The target is the molybdopterin synthase sulfur carrier subunit from Gammaproteobacteria.

Target sequence: MIKVLFFGRLGDIAGAEERKVSVPEQVRTVDDLRQLLGEDGEALAKALNEPQVMVAVNQDLVEWDHVFEDEDEVAFLPPVTGG

Starting antibody Fv, numbered sequentially along each chain: VH: EVQLVESGGGLVQPGGSLRLSCAASGYTFSDSQLHWVRQAPGKGLEWIGGIDLIYKVRIFSPKFKGRFTISADTSKNTAYLQMNSLRAEDTAVYYCARVYVETMDFYWGQGTLVTVSS VL: DIQMTQSPSSLSASVGDRVTITCRASSSDEYVDHHWYQQKPGKAPKLLIYSDDNLDSGVPSRFSGSRSGTDFTLTISSLQPEDFATYYCQQYDYGWTFGQGTKVEIK

Folding the sequences together gives this model.
């Protein structure tokens, strides 16, 4: 089980600010997790794949190839610019 | 009036450690980002990292990840830069900067000098 | 990794000259802002231009910024004695990337 947080407008699209997720064995990186979460629907898939969306693990911003561990907290952050 | 005051700079030997402080006043500390930037003598600006106090997320330049850490104490309106395994090339003026993203308000401290020398 | 390449590294100019400084980002998109700073010796950087082309409060109108793709330009339409300084571009996102700086000197 991992905790997933959706910050800003990503929470509105996801329908919740927080989820607890059971992760299949083949989902190892935060990019894998992004793709898994996007299977819920086209709106969330599109939003999580927008340019400049960032990901943090245990409150540290990481690269998309970061391998997370069981019981980690993974947070998705919207782009910083309000444009 | 927004003020940022850096402190904790000084002379330190190579291999040593130093903790810098950035004392903030005049705004709501937890509604902003706070970043550390350094400038070696005669050189350009180099971003070290920051902390987003709204989302409580740390962001580091890959160059500094592992040797430097950033933290904050909201009860004291103060951010910290912990620097370990210091080298001569870490000699610089260290600035803290506050960013309020909603209005793009940038405020810089006046910096604190760190000298790493034998 | 984003890189910001400023050109020129330094220039000499006279009061009244039009000065143009260019910054090229290795990557950029519409969600990423670019800023320009002025720095005088012994002082902290001062924001001039935010989000490509917006003047910060109190900045004289002789300063302007523009963007064309990954190319960003700072222009001083008529250089003044107080404008002799070093100028930096910045790509602003969660992480920050500065150009190497352009020193503007009096001729």
């Amino acid at each position: 089980m991992i905790k997933v947080l959706f910050f800003g407008r990503l929470g509105d699209i996801a329908g919740a600010e927080e989820r607890k997720v059971s992760v299949p064995e083949q989902v190892r990186t935060v990019d894998d997790l992004r793709q898994l979460l996007g299977e819920d629907g086209e709106a969330l898939a599109k939003a999580l794949n927008e340019p400049q969306v960032m990901v943090a693990v245990n409150q540290d911003l990481v690269e998309w190839d970061h391998v997370f561990e069981d019981e980690d907290e993974v947070a998705f952050l919207p782009p910083v610019t309000g444009g | 009036e927004v003020q940022l005051v850096e402190s904790g700079g000084g002379l330190v030997q190579p291999g040593g450690s130093l903790r810098l402080s950035c004392a903030a006043s005049g705004y709501t500390f937890s509604d902003s980002q706070l970043h550390w930037v350094r400038q070696a003598p005669g050189k350009g600006l180099e971003w070290i990292g920051g902390i987003d106090l709204i989302y409580k997320v740390r962001i580091f330049s890959p160059k500094f990840k592992g040797r430097f850490t950033i933290s904050a104490d909201t009860s004291k309106n103060t951010a910290y830069l912990q620097m370990n395994s210091l080298r001569a090339e870490d000699t610089a003026v260290y600035y803290c900067a506050r960013v309020y993203v909603e209005t793009m308000d940038f405020y810089w401290g006046q910096g604190t000098l760190v000298t790493v020398s034998s | 990794d984003i890189q910001m390449t400023q050109s020129p590294s330094s220039l000499s100019a006279s009061v009244g000259d039009r000065v143009t400084i260019t910054c090229r980002a290795s990557s950029s998109d519409e969600y990423v802002d670019h800023h320009w700073y002025q720095q005088k010796p012994g002082k902290a950087p001062k924001l001039l231009i935010y989000s490509d082309d917006n003047l910060d409060s109190g900045v004289p109108s002789r300063f302007s910024g523009s963007r064309s793709g990954t190319d960003f330009t700072l222009t001083i339409s008529s250089l003044q004695p107080e404008d002799f300084a070093t100028y930096y571009c910045q790509q602003y996102d969660y992480g920050w990337t500065f150009g190497q700086g352009t020193k503007v000197e009096i001729k």

Every structure and every change in binding described here comes from a computer model, and none has been measured at the bench.

The first variant makes the mutation heavy Ile59Leu, in CDR-H2, and predicted binding is weaker. Both side chains rest against the target's Leu61, and the variant even adds contacts, from heavy Val57 to target Gln59 and from light Tyr94 to target Leu61. The contacts therefore don't explain the loss, though isoleucine's branch close to the backbone may suit this spot. The starting design remains the parent.

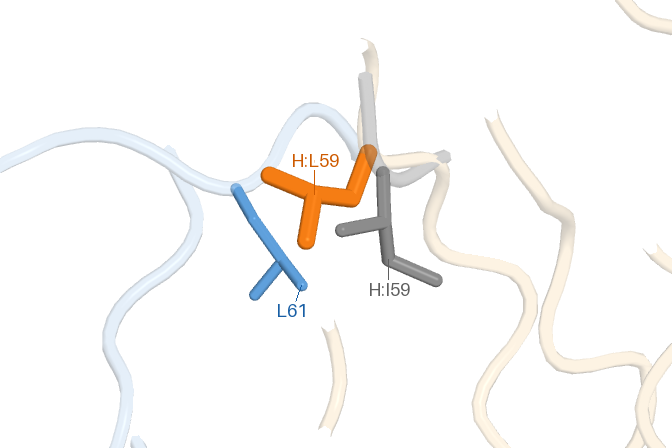
Heavy Ile59Leu beside target Leu61, with the old side chain in gray, the new one in orange and the target in blue. Dashes in these pictures mark polar contacts in a single prediction; some don't hold up in repeat predictions, and the text doesn't count them.

Light Tyr92Phe, in CDR-L3, gives a better predicted binder. The ring lies against the target's Val80 before and after, so the only chemical difference is the missing hydroxyl. A plausible reading is that a purely nonpolar ring makes a better neighbor for valine, with no polar group to satisfy. This variant becomes the parent.

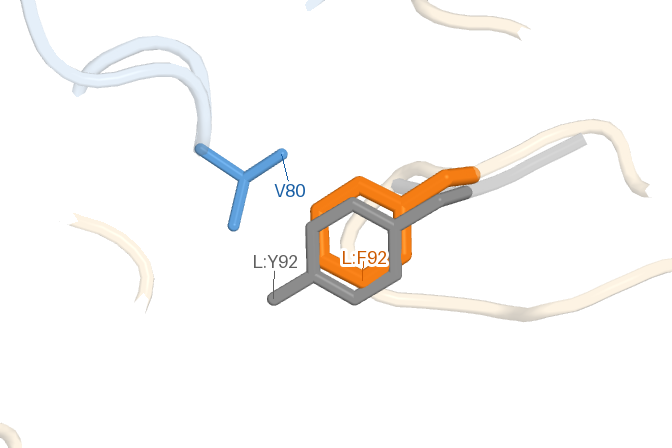
Light Tyr92Phe next to target Val80.

With heavy Tyr55Leu and heavy Met104Glu together, the antibody is far less likely to bind, by the model. In the parent, heavy Tyr55 of CDR-H2 sits on a hydrophobic patch made of target Phe7, Leu77 and Pro78, while heavy Met104 of CDR-H3 only grazes target Thr81. The model cannot place the variant reliably, so there are no new contacts to compare. Losing the ring and adding a charge near the interface could each be costly, and neither mutation is kept.

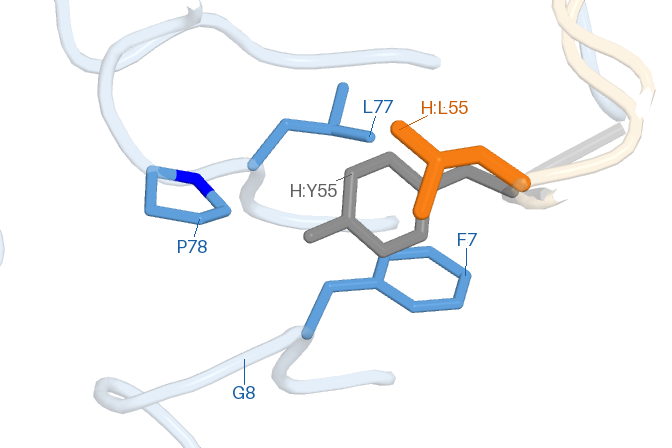
Heavy Tyr55Leu with target Phe7, Gly8, Leu77 and Pro78.

Pairing heavy Arg58Ser with light Asp33Tyr makes predicted binding much weaker. Heavy Arg58 is a busy CDR-H2 residue: its backbone hydrogen-bonds to the backbones of target Gln59 and Leu61, and it also bonds to the backbone of target Asn58, leans on Gln59 and forms a salt bridge with Asp60. Light Asp33, in CDR-L1, touches target Thr81. Again no trustworthy complex emerges. Serine could in principle keep the backbone pairing but not the salt bridge, and tyrosine may crowd Thr81, so the blame cannot be assigned. The parent stays.

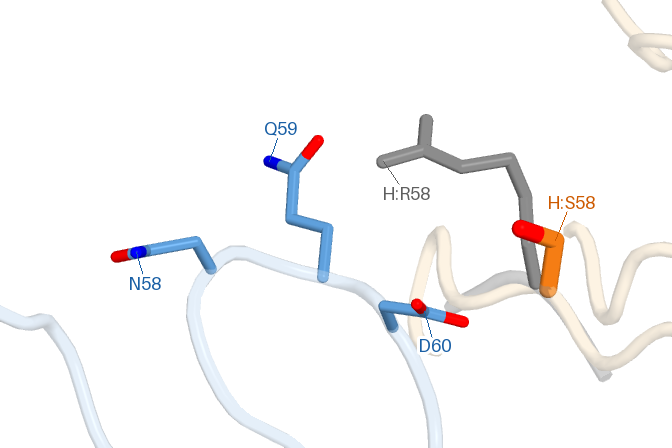
Heavy Arg58Ser with target Asn58, Gln59 and Asp60.

Heavy Ile59Thr plus light Asp93Asn leaves predicted binding about the same. Threonine keeps the contact with target Leu61 and shares isoleucine's early branch, which fits the idea that shape matters there. In CDR-L3, light Asp93 only brushes target Gln52, Met54 and Val80, whereas the asparagine hydrogen-bonds to Gln52. Meanwhile heavy Arg58 stops leaning on target Gln59. The mutations may be harmless or may cancel out, and they are not carried forward.

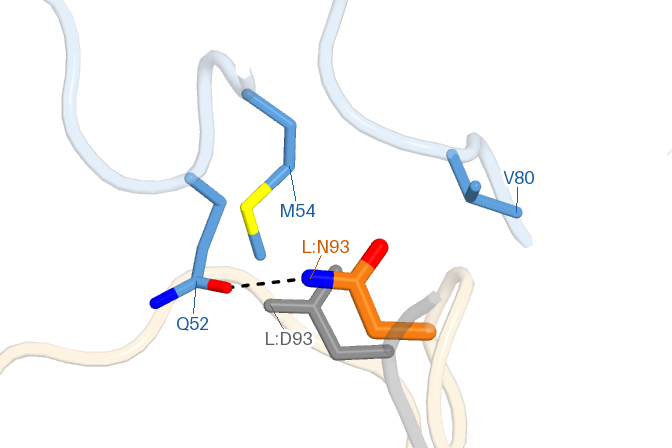
Light Asp93Asn near target Gln52, Met54 and Val80.

The variant with heavy Gln33His and light Val32Ala is predicted to bind more tightly. Heavy position 33, in CDR-H1, makes only glancing contact with target Val80 as either residue. In CDR-L1, light Val32 presses on target Gln52, and the smaller alanine hardly reaches it. Light Asp93 gains a hydrogen bond to that glutamine, while heavy Val101 loses its contact with target Val80. Trimming the valine may give Gln52 room for a polar partner, but the histidine could also be contributing. Both mutations join the parent.

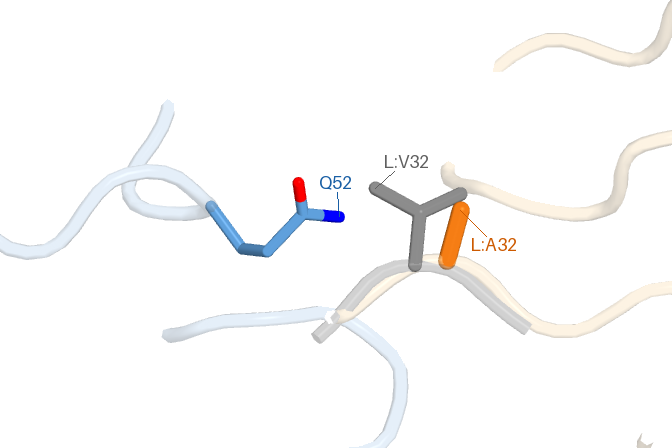
Light Val32Ala beside target Gln52.

Heavy Val57Gly combined with light Tyr94Ile is a far poorer predicted binder. Heavy Val57, in CDR-H2, nestles among target Ala56, Leu61 and Leu77. Light Tyr94, in CDR-L3, spreads across target Met54, Leu77, Pro79 and Val80 and hydrogen-bonds to the backbone of Pro78. The model finds no convincing way to dock the variant. Glycine removes a hydrophobic side chain and isoleucine lacks both ring and hydroxyl, so the pair probably strips much of the central packing. It is discarded.

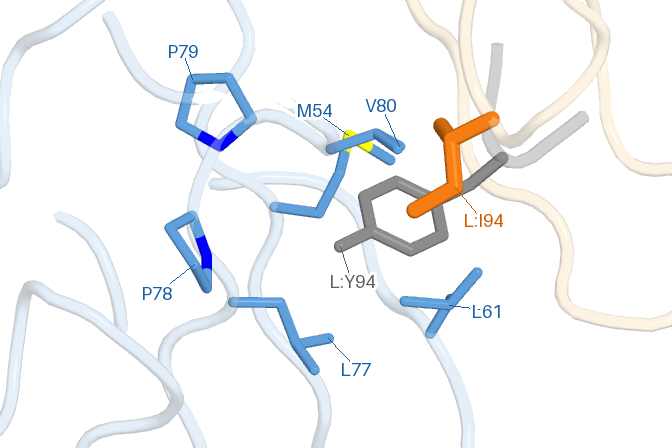
Light Tyr94Ile with target Met54, Leu61, Leu77, Pro78, Pro79 and Val80.

Next come light Asp29Leu and light Tyr94Met, a combination far inferior by the score. Light Asp29, in CDR-L1, just reaches target Gln52, and leucine finds no lasting partner. The methionine touches target Met54 and Leu61 but gives up the tyrosine's contacts with Leu77, Pro79 and Val80 and its bond to Pro78. Other contacts go too: heavy Arg58 with target Gln59, light Tyr31 with target Pro51, and light Phe92 with target Val80. The tyrosine looks like the larger loss, although it is not changed alone. The parent is unchanged.

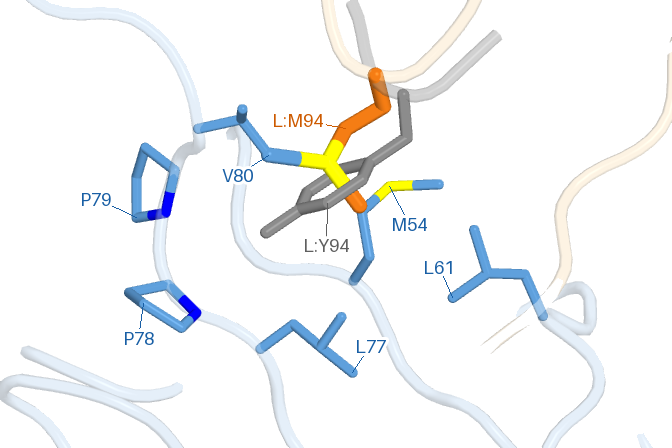
Light Tyr94Met with target Met54, Leu61, Leu77, Pro78, Pro79 and Val80.

Heavy Asp31Glu and heavy Lys56Arg both preserve charge, and together they are predicted to bind more weakly. Heavy position 31, in CDR-H1, has no stable contact with the target in either form. Heavy position 56, in CDR-H2, hydrogen-bonds to target Gln59 through its backbone, and arginine does the same. Nothing in the contacts accounts for the decline, and both mutations are dropped.

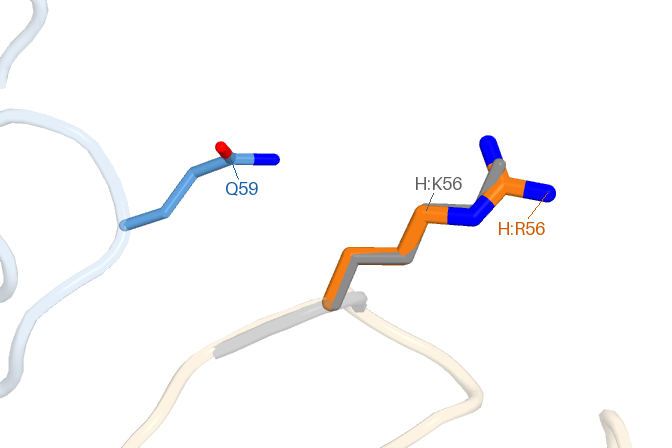
Heavy Lys56Arg next to target Gln59.

For heavy Asp52Phe with light Tyr94His, predicted binding is much weaker. Heavy Asp52, in CDR-H2, skims target Leu77, while the bulkier phenylalanine lies on target Met54 and Leu61. The histidine keeps Met54 and hydrogen-bonds to target Gln52, but loses the tyrosine's hold on Leu77 through Val80. The antibody shifts on the target: heavy Val57 picks up target Gln59, heavy Arg58 loses its bond to target Asn58 and its packing on Gln59, and light Phe92 leaves target Val80. The new contacts appear to come at the expense of better ones, and the parent stands.

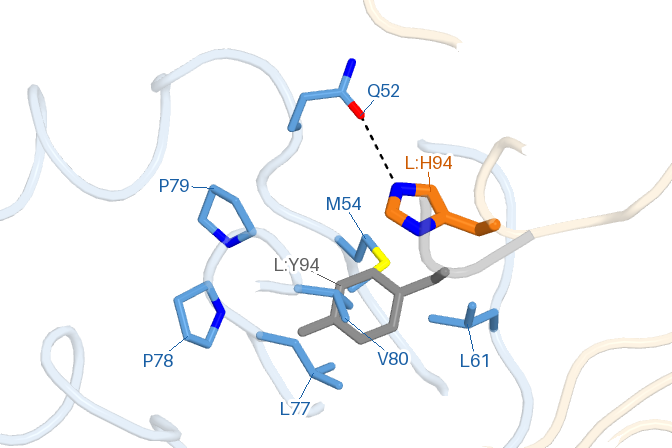
Light Tyr94His with target Gln52, Met54, Leu61 and the stretch from Leu77 to Val80.

Heavy Tyr55Leu returns alongside light Asp29Leu, and the model rates this variant far less likely to bind. The heavy-chain leucine keeps target Phe7 but not Pro78, and the light-chain leucine loses the faint contact with target Gln52. Heavy His33 and Val101 settle onto target Val80, and heavy Met104 onto target Gly82. However, CDR-H2 loosens, with heavy Lys56 and Arg58 losing contacts with target Gln59 and heavy Val57 leaving target Ala56. The tyrosine may help seat that whole loop, though the second mutation clouds the inference. Neither is retained.

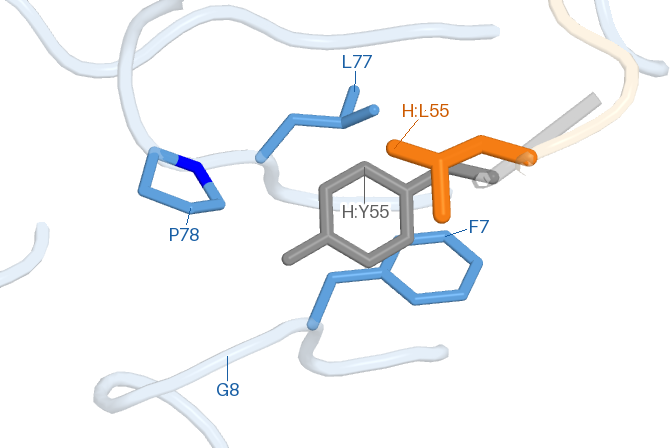
Heavy Tyr55Leu against target Phe7, Gly8, Leu77 and Pro78.

Heavy Tyr55Trp with light Asp29Thr is roughly level with the parent by the score. Tryptophan stays on target Phe7 and trades Pro78 for Gly8. The threonine makes no consistent contact, and light Asp1 comes close to the similarly charged target Glu63. This suggests that another aromatic ring can serve at heavy position 55, and that light Asp29 is not essential. With no gain, the parent is kept.

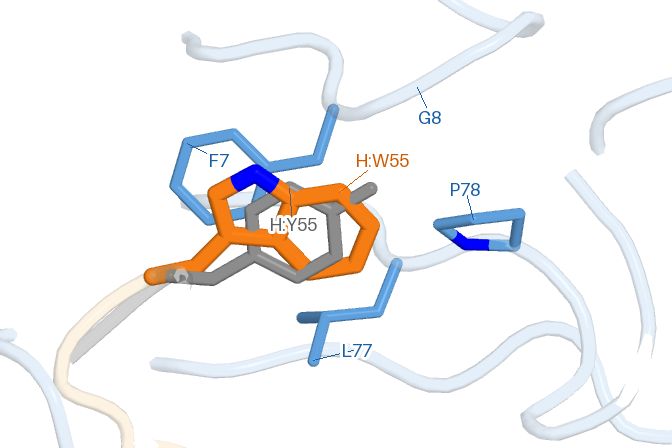
Heavy Tyr55Trp with target Phe7, Gly8, Leu77 and Pro78.

Heavy Tyr55Met on its own is predicted to bind far more weakly. Methionine touches target Phe7 and Leu77 but not Pro78. Light Tyr31 gains contacts with target Thr81 and Gly83, and light Tyr94 with target Leu61, yet CDR-H2 loosens again: heavy Lys56 loses its bond to target Gln59, and heavy Arg58 loses its bond to target Asn58 and its packing on Gln59. Here the cost belongs to a single mutation. Taken with the leucine and tryptophan variants, it implies that this patch needs a flat aromatic ring and that hydrophobicity alone is not enough. The tyrosine stays.

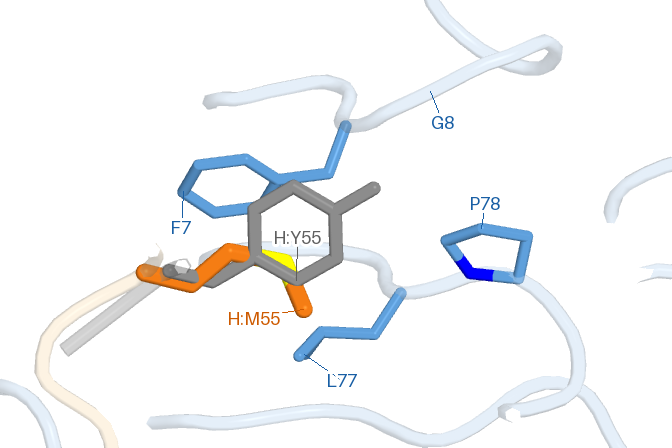
Heavy Tyr55Met with target Phe7, Gly8, Leu77 and Pro78.

When heavy Lys56Gly is joined by light Gly95Leu, predicted binding is stronger. Glycine keeps the hydrogen bond to target Gln59, which needs only the backbone. In CDR-L3, light Gly95 has no steady partner, and leucine just reaches target Leu61. Glycine may ease the shape of CDR-H2, or leucine may extend the hydrophobic surface, but these small contact changes don't settle which. Both mutations enter the parent.

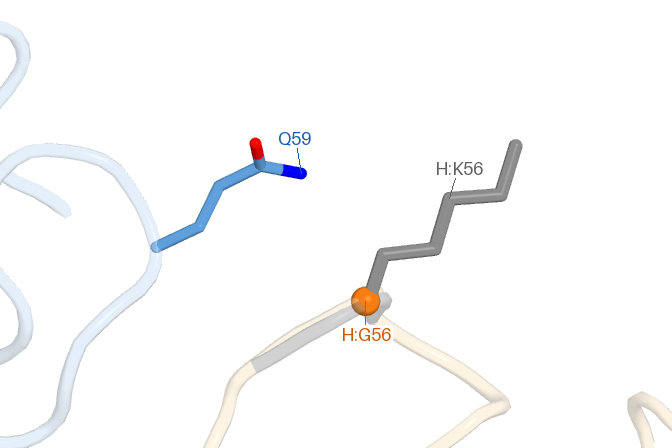
Heavy Lys56Gly beside target Gln59.

Light Phe92His and light Asp93Tyr together make a much poorer predicted binder. The more polar histidine loses phenylalanine's contact with target Val80. The tyrosine only brushes target Pro51, Gln52 and Met54, much as the aspartate brushes Gln52, Met54 and Val80. Next door, light Tyr94 loses target Leu77 and its bond to Pro78, and heavy Gly56 loses its bond to target Gln59. The pair seems to unseat CDR-L3, and it is not adopted.

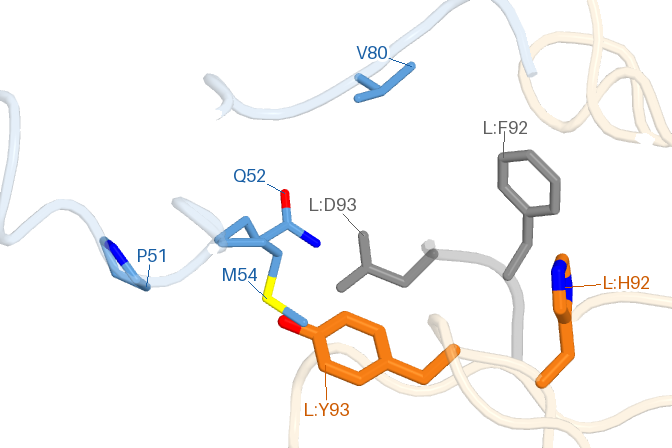
Light Asp93Tyr and light Phe92His with target Pro51, Gln52, Met54 and Val80.

The best design overall carries heavy Gln33His and Lys56Gly with light Val32Ala, Tyr92Phe and Gly95Leu. It is a far better predicted binder than the start, and the model is confident of its interface.

Final sequence: VH: EVQLVESGGGLVQPGGSLRLSCAASGYTFSDSHLHWVRQAPGKGLEWIGGIDLIYGVRIFSPKFKGRFTISADTSKNTAYLQMNSLRAEDTAVYYCARVYVETMDFYWGQGTLVTVSS VL: DIQMTQSPSSLSASVGDRVTITCRASSSDEYADHHWYQQKPGKAPKLLIYSDDNLDSGVPSRFSGSRSGTDFTLTISSLQPEDFATYYCQQFDYLWTFGQGTKVEIK

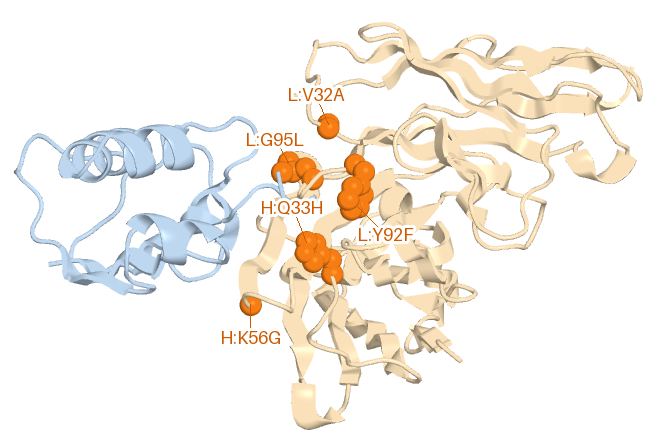
The final complex, with the target in pale blue, the antibody in pale orange and side chains that differ from the start as orange spheres.

Against this target, the predictions favor an interface carried by CDR-H2 and CDR-L3. The clearest preference is for an aromatic ring at heavy 55, over target Phe7. They also favor keeping a hydrophobic heavy Val57 among target Ala56, Leu61 and Leu77, heavy Arg58 with its backbone pairing and salt bridge to target Asp60, and light Tyr94 across target Met54, Leu77 and Val80, bonded to Pro78. Those three change only in paired mutations, so their individual weights are uncertain. Light 92 does best as a nonpolar phenylalanine against target Val80, and heavy 59 seems to prefer an early-branching side chain on target Leu61. Small residues at heavy 56 and light 32 appear in improved variants, each with a companion mutation.

The predictions argue against swapping the central tyrosines for aliphatic side chains or, at light 94, histidine, and against adding bulk that may unseat either loop. New contacts at the edge do not make up for a loosened center.